# Tracing side-chain swaps in a minibinder against a restriction endonuclease

The starting design is a 65-residue minibinder that lays two helices against a bacterial restriction endonuclease. All structures and binding effects here are computational predictions, with no experimental measurements behind them.

Target sequence: MEAAETFSHRYGQEVVKARALRDEVLASVSSDEIGMARGHASRINEAIRSRLASSGWALDPRVHTGFNLDVNAIKDRVGLTVQTGNVTRAFYDLLKFQVMHLHDRIDAAVLVVPTHGASRALGSNIANFNRVTKELGLFKHIITVPCWVLGIDEEGGGA

Starting binder sequence: SREEARERQLRDLKPLIEAFENFDFSPFDDPDQARAEVAPILFLLYAIRRAVARLLREERRRNRQ

Predicted starting complex, target first:
Amino acid sequence: MEAAETFSHRYGQEVVKARALRDEVLASVSSDEIGMARGHASRINEAIRSRLASSGWALDPRVHTGFNLDVNAIKDRVGLTVQTGNVTRAFYDLLKFQVMHLHDRIDAAVLVVPTHGASRALGSNIANFNRVTKELGLFKHIITVPCWVLGIDEEGGGA
Amino acid sequence: SREEARERQLRDLKPLIEAFENFDFSPFDDPDQARAEVAPILFLLYAIRRAVARLLREERRRNRQ
Repeated sequence: MEAAETFSHRYGQEVVKARALRDEVLASVSSDEIGMARGHASRINEAIRSRLASSGWALDPRVHTGFNLDVNAIKDRVGLTVQTGNVTRAFYDLLKFQVMHLHDRIDAAVLVVPTHGASRALGSNIANFNRVTKELGLFKHIITVPCWVLGIDEEGGGA
Repeated sequence: SREEARERQLRDLKPLIEAFENFDFSPFDDPDQARAEVAPILFLLYAIRRAVARLLREERRRNRQ
């Protein structure tokens, strides 16, 4: 598993880099032991969460006081979520980050999703990189939080 | 400006919120489940609208001083 595609919405990648978080985010999604297949979503999510925790990320921060909603991790005002579920949930994650940004809790977000190819291997109607980047373009005035999108695939998946 | 950006946000939110408010669940195999999946999206869109409206009022107030 590796970040095979990346997209920077409203300078999200540059904010993450300025916080010196770029390399540890990329490392968190890199593994030669985890493949993109049906039934692997939990292993993918747990592996990334474990690596983020080992790098000092706080897990499951609240989106807002009084909301029973979380994103997966936060460090240095950068929120992060791994989304290997249904396509609708990726849009929901973007709205969570937008709420956090409007309440001055984050300066940028990272959204980790499968590539288009990996999403087909993981299941039906799975969130994917191409869909997320299209939605960010369509809703660019609604989703104003700087966001770095990572499309994860099997290592060497582009052969 | 920040004021113009917030005004643009509210204008763009309106048709999106209306689309979710008027969504027809009757063609779905399980309309109650489909409604339960959309409700959290609409909740966050309302939260975003409230936050943007508050920030716009604050920016207008600052711009008058």

On the binder's first helix, D12, L13 and L16 gather around the target's I142, and L16 also reaches the target's F139. The binder's R8 and Q9 hydrogen-bond with the target's H141, the backbone of its I142, and its T144.

The binder's second helix, from P40 to V52, follows a largely nonpolar stretch of target helix running from F91 to L102. Along one edge, the binder's F43, L44 and A47 meet F67 in a target loop.

Each trial makes one or more swaps in the running best, which is initially the starting design, and is compared with it.

## Trial 1: F43Y and L55P

With F43Y and L55P together, predicted binding is much weaker. Before the swaps, the binder's F43 rests on the target's F67, and L55 grazes the target's L102. Afterward, no reliable binding position emerges. Tyrosine adds only a hydroxyl, while proline removes a backbone hydrogen-bond donor inside the second helix. Proline is the likelier culprit, but the pair does not separate their effects.

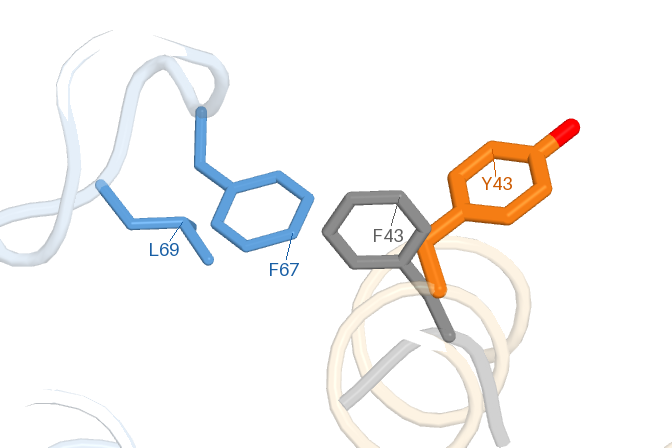
F43Y is shown near the target's F67 and L69, with the old side chain gray, the new one orange and target residues blue. Only one of the repeated predictions is pictured each time, with dashes for its possible hydrogen bonds; some don't hold up in repeat predictions, and the text doesn't count them.

## Trial 2: D12G

D12G is predicted to impair binding. Aspartate at this first-helix position packs against the target's I142, whereas glycine hardly reaches it. Having no side chain, glycine probably costs both nonpolar contact and helix stability. The starting design remains the running best.

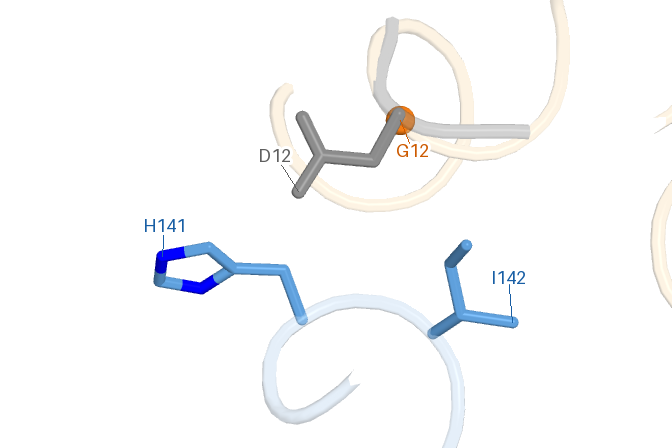
D12G is shown beside the target's H141 and I142.

## Trial 3: D12T, I41L, F43Y and L44A

The calculation strongly disfavors the combination of D12T, I41L, F43Y and L44A, and cannot place the variant with confidence. The original D12 contacts the target's I142, I41 its F91 and L95, and F43 its F67. The binder's L44 spans the target's F67, L69, Y92, L95 and K96. Cutting that central leucine to alanine plausibly leaves a cavity, although the other swaps may contribute.

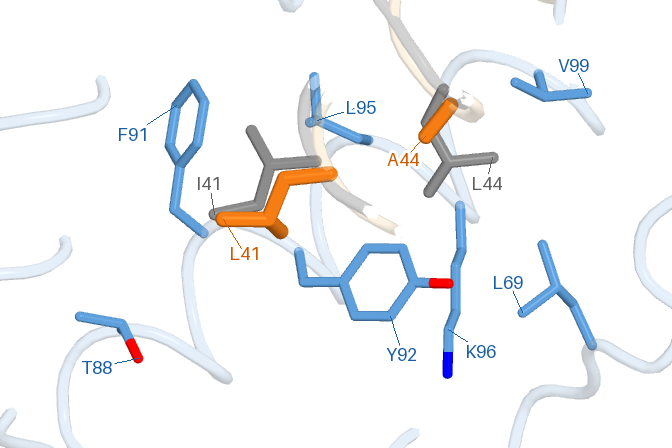
L44A and I41L are shown among the target's L69, T88, F91, Y92, L95, K96 and V99.

## Trial 4: D12A

The D12A variant is predicted to bind better and becomes the running best. Alanine keeps the packing on the target's I142 that glycine nearly lost. Its methyl group likely suits this nonpolar neighbor better than a charged carboxylate does, and alanine also favors a helix.

The gain comes despite losses elsewhere. The binder's R8 gives up its hydrogen bond to the target's H141, Q9 its packing on the target's T144, and L44 its contact with the target's F67.

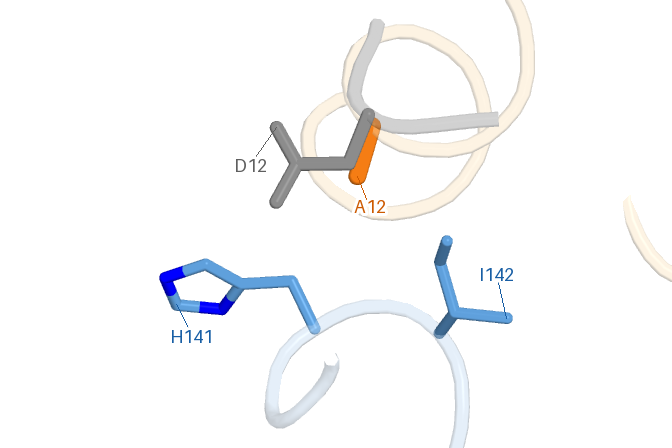
D12A is shown next to the target's H141 and I142.

## Trial 5: L13A

L13A is predicted to impair binding severely, so it is dropped. Leucine here lies against the target's I142, and the alanine variant has no dependable docked arrangement. Though it sits next to position 12, position 13 seems to need more nonpolar bulk, whether to cover the target or to support the binder's own helices.

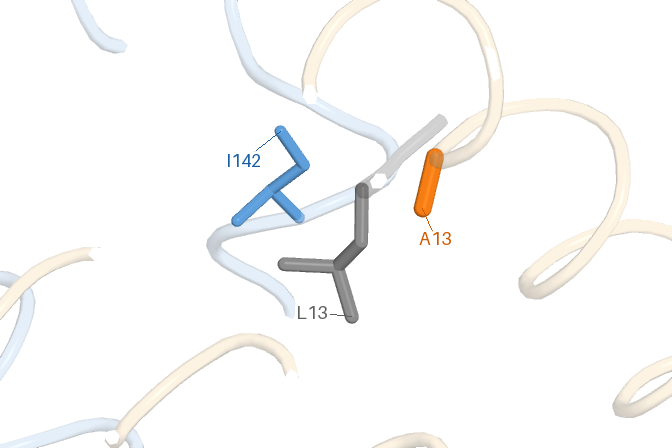
L13A is shown by the target's I142, with the variant laid onto the earlier design's pose.

## Trial 6: L16T and A34V

Predicted binding is stronger with L16T and A34V, and both enter the running best. Threonine keeps leucine's contacts with the target's F139 and I142. Position 34, in the second helix, has no steady target contact as either alanine or valine. Elsewhere, the binder's F20 now packs on the target's F91. A smaller residue at 16 may let these aromatic rings meet, but neither swap is tried alone.

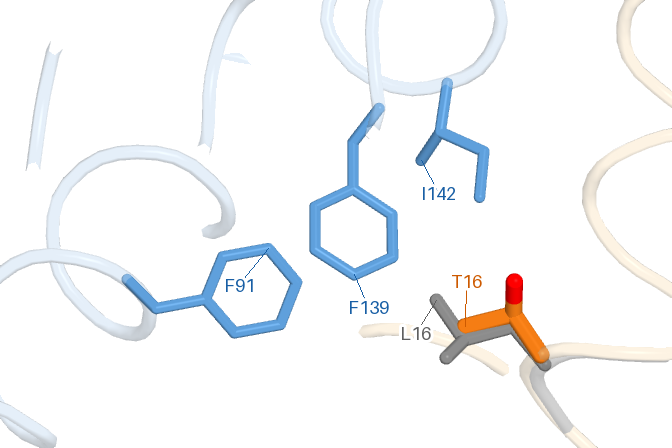
L16T is shown with the target's F91, F139 and I142.

## Trial 7: L13Y, P40A, L44M and I48T

Combining L13Y, P40A, L44M and I48T makes predicted binding far weaker and leaves the binder's placement uncertain. The original L13 meets the target's I142, P40 its Y92, and L44 the patch around its L95. The binder's I48 nestles among the target's L95, Q98, V99 and L102. Threonine there is smaller and more polar, while tyrosine at 13 is bulkier. Either could upset the fit, as could the other swaps.

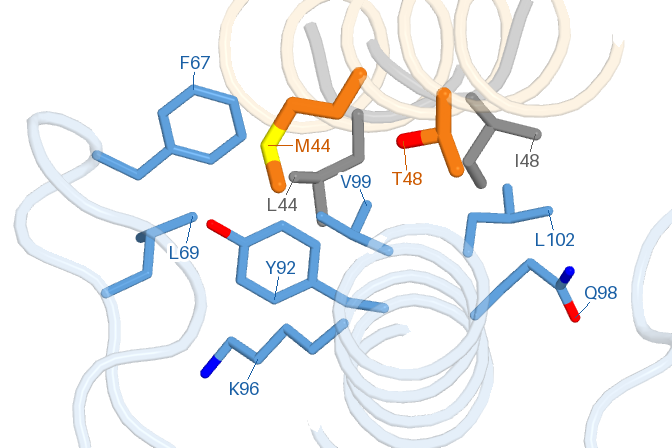
L44M and I48T are laid onto the earlier design's pose near the target's F67, L69, Y92, K96, Q98, V99 and L102.

## Trial 8: R6Y and S26A

The variant carrying R6Y and S26A is predicted to bind worse and is set aside. The binder's R6 only brushes the target's L102, and tyrosine makes no lasting contact. Position 26, in a binder loop, stays clear of the target either way. The binder's A12 also loses its packing on the target's I142, which hints at a shift of the first helix.

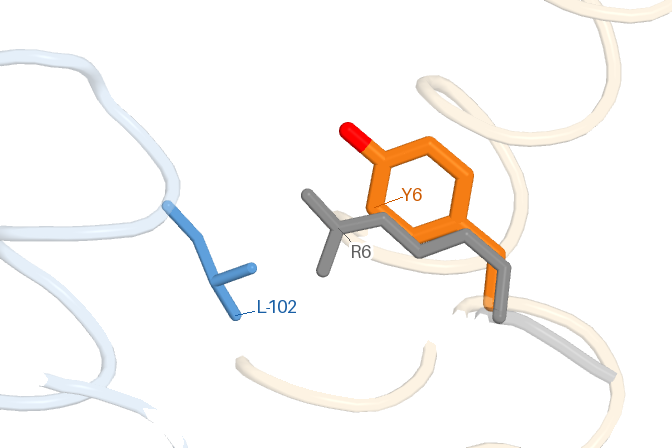
R6Y is shown with the target's L102.

## Trial 9: P40D

P40D is strongly disfavored by the calculation. Proline at this second-helix position packs on the target's Y92, and with aspartate the model finds no convincing complex. A rigid nonpolar ring has become a charged group, which may be hard to accommodate with the surrounding binder residues as they stand. The running best keeps its proline.

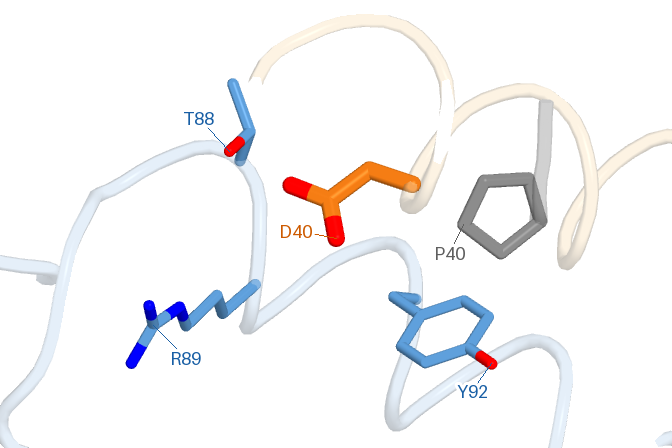
P40D is laid onto the earlier design's pose near the target's T88, R89 and Y92.

## Trial 10: E37D

With E37D, predicted binding is much weaker, and the swap is not kept. The binder's E37 makes only glancing contact with the target's T88, yet the variant cannot be docked reliably. Aspartate keeps the charge and is just one methylene shorter. The contacts do not explain so large an effect.

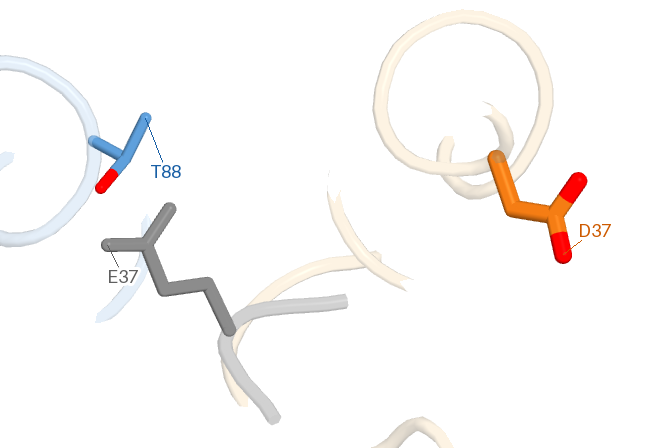
E37D is shown near the target's T88, using the earlier design's pose.

## Trial 11: R6K, F43A, L44A and R50E

Together, R6K, F43A, L44A and R50E are predicted to impair binding greatly, and no clear binding mode remains. The binder's R6 and R50 only skim the target's L102 and F67, respectively. By contrast, F43 and L44 cover the target's F67 and the adjoining helix. Losing both large side chains is the likeliest cause, though the charge reversal at 50 could also matter.

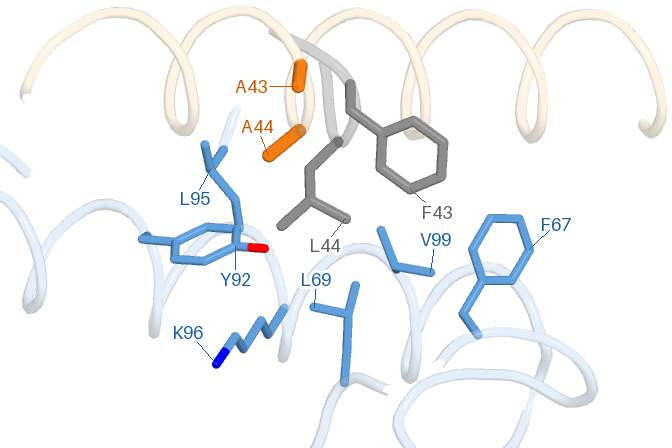
L44A and F43A are shown against the target's F67, L69, Y92, L95, K96 and V99.

## Trial 12: A12P and P40A

The calculation heavily disfavors A12P with P40A, yielding no trustworthy arrangement of the two proteins. In the running best, A12 sits against the target's H141 and I142, and P40 against its Y92. A new proline may distort the first helix where it meets the target, while removing the old one may alter the second.

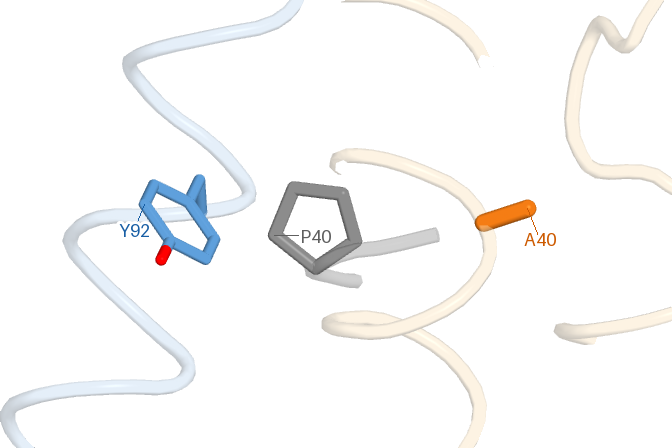
P40A is placed on the earlier design's pose beside the target's Y92.

## Trial 13: F43W, L44M, I48Y and R54Q

With F43W, L44M, I48Y and R54Q, the binder is predicted to bind far worse, and its position is unresolved. The original F43, L44 and I48 form a nonpolar ridge running from the target's F67 to its L102. The binder's R54 just reaches the target's L102 and H103. Larger rings at 43 and 48 may crowd the interface, but no single swap can be blamed.

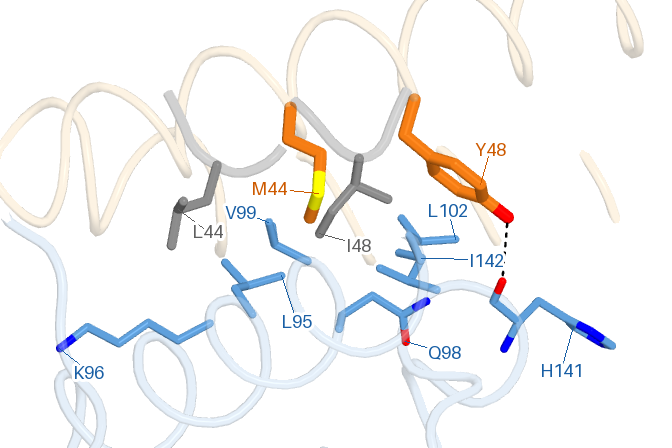
L44M and I48Y are shown with the target's L95, K96, Q98, V99, L102, H141 and I142.

## Trial 14: E18A, E37D, P40D and V52A

The set of E18A, E37D, P40D and V52A is predicted to improve binding, and all four swaps join the running best. Where the binder's E37 merely grazed the target's T88, D37 hydrogen-bonds to it and forms a salt bridge with the target's R89. The binder's D40 also pairs with that arginine, while keeping proline's packing on the target's Y92. Position 18 has no steady target contact before or after, and V52A loosens contact with the target's L102.

Each aspartate was strongly disfavored alone. About a helical turn apart, they may cooperate in holding the positively charged arginine. The two alanine swaps could also be what makes this arrangement possible, so the credit belongs to the whole set.

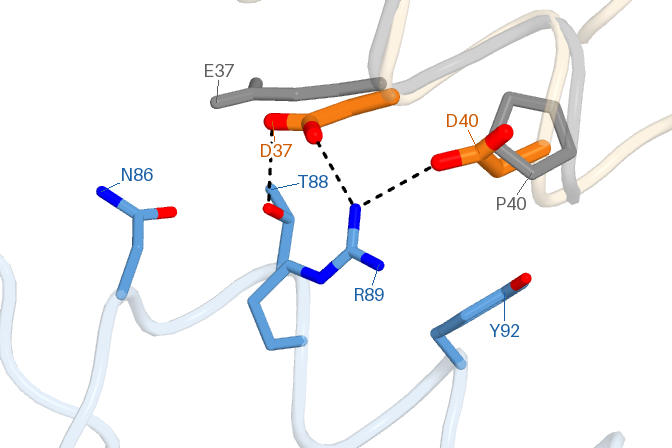
E37D and P40D are shown with the target's N86, T88, R89 and Y92.

## Trial 15: L13K, F20Y, L45T and A51S

Predicted binding is far weaker after L13K, F20Y, L45T and A51S, with no well-defined complex. The original binder residues pack on the target's I142, F91, L95 and L102, respectively. Every swap brings a charge or a hydroxyl to a nonpolar partner. Burying such groups without hydrogen-bond partners is costly, which may account for their combined effect.

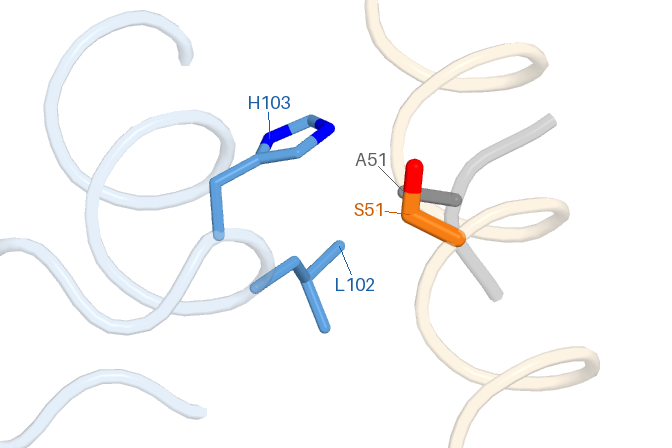
A51S is laid onto the earlier design's pose near the target's L102 and H103.

## Trial 16: L13N and F20Y

The pairing of L13N and F20Y is predicted to bind much worse, and the model does not settle on a placement. Asparagine puts an amide where leucine met the target's I142, and tyrosine adds a hydroxyl to the ring that met the target's F91. Given the result for L13A, losing leucine may be enough, so the effect of F20Y remains open.

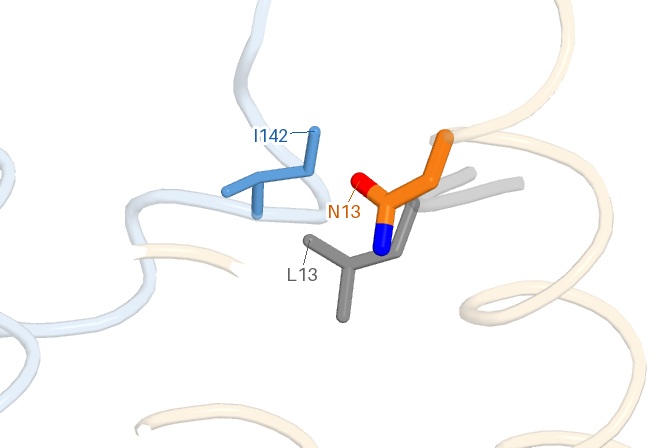
L13N is shown by the target's I142 in the earlier design's pose.

## Trial 17: L45Q

L45Q is sharply disfavored by the calculation and is discarded. The binder's L45 packs on the target's L95, whereas the glutamine variant has no credible bound position. Glutamine is similar in size but ends in a polar amide, which suggests that this second-helix position needs hydrocarbon as well as bulk.

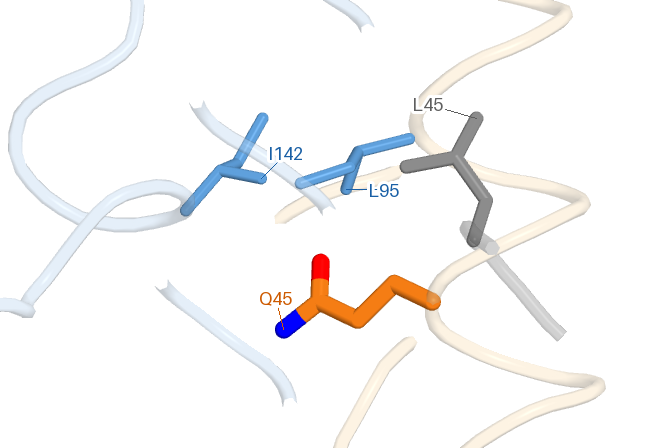
L45Q is shown with the target's L95 and I142.

## Trial 18: A12Q and F43R

A12Q and F43R together are predicted to impair binding severely, leaving the docking in doubt. In the running best, A12 touches the target's I142, and F43 lies on its F67 and L69. Both nonpolar contacts are handed to long, polar side chains, one of them charged. Either could be a poor match.

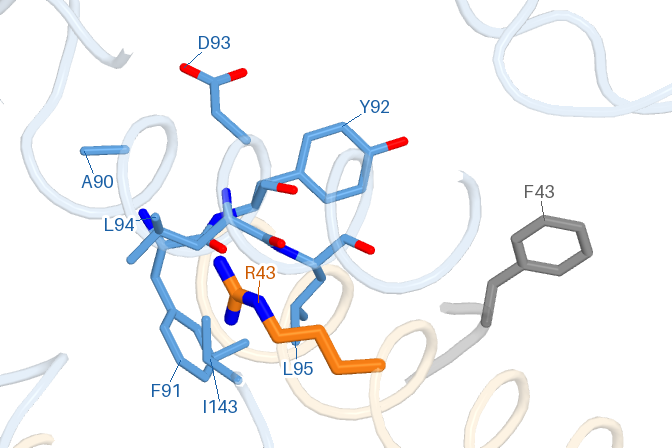
F43R is laid onto the earlier design's pose, with the target's A90, F91, Y92, D93, L94, L95 and I143 drawn.

## Trial 19: A47P and A52L

With A47P and A52L, predicted binding is much weaker, and no firm placement is found. The binder's A47 packs on the target's F67, while A52 scarcely meets the target's L102. Proline probably disrupts the middle of the second helix, which would mask any effect of the larger residue at 52.

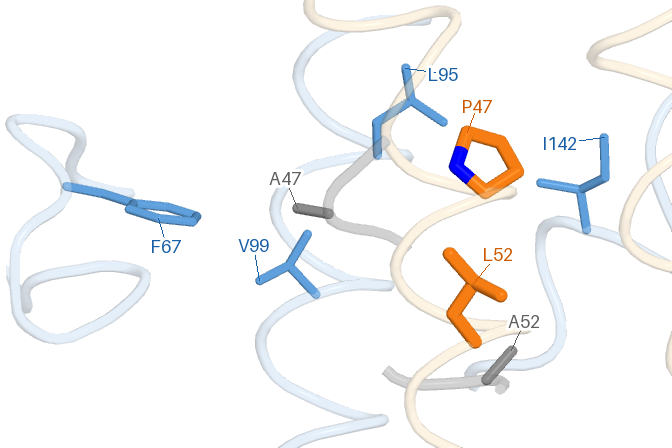
A47P and A52L are shown on the earlier design's pose with the target's F67, L95, V99 and I142.

## The final design

The best design overall comes from trial 14 and carries D12A, L16T, E18A, A34V, E37D, P40D and V52A. It is predicted to bind far better than the starting design, and its interface is modelled with confidence.

Final binder sequence: SREEARERQLRALKPTIAAFENFDFSPFDDPDQVRADVADILFLLYAIRRAAARLLREERRRNRQ

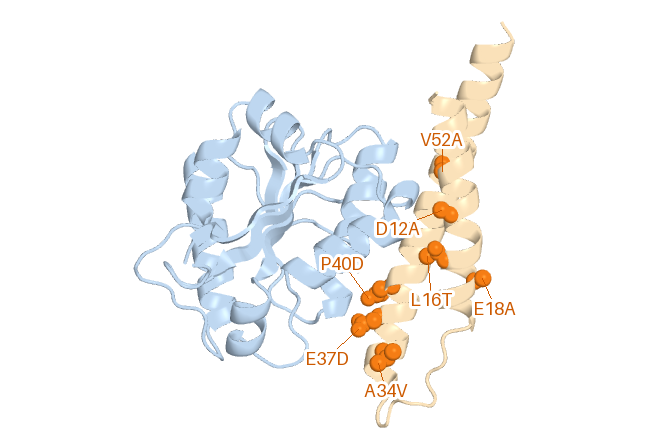
The final complex is shown with the target pale blue, the binder pale orange and the side chains that differ from the start as orange spheres.

## What this target wants from a binder

The predictions favor a nonpolar second-helix face against the target's F91, Y92, L95, V99 and L102. The binder's I41, L44, L45 and I48 supply its center, F43 and A47 cover the target's F67 loop, and A51 and L55 meet the target's L102. The case for leucine at 45 rests on a single swap, while the evidence for the others comes from contacts and combined swaps.

Around the target's I142, the calculation favors a small alanine at binder position 12 and a bulkier leucine at 13. Threonine at 16 is favored alongside valine at 34, with the binder's F20 reaching the target's F91. The binder's Q9 anchors this edge through a hydrogen bond to the target's backbone.

At the target's T88 and R89, the predictions favor aspartates at binder positions 37 and 40, introduced together with alanines at 18 and 52. They disfavor either aspartate alone, glycine at 12, alanine at 13 and glutamine at 45. The combined swaps also argue, less directly, against new prolines within the helices and against shrinking the central nonpolar side chains, enlarging them into rings or making them polar.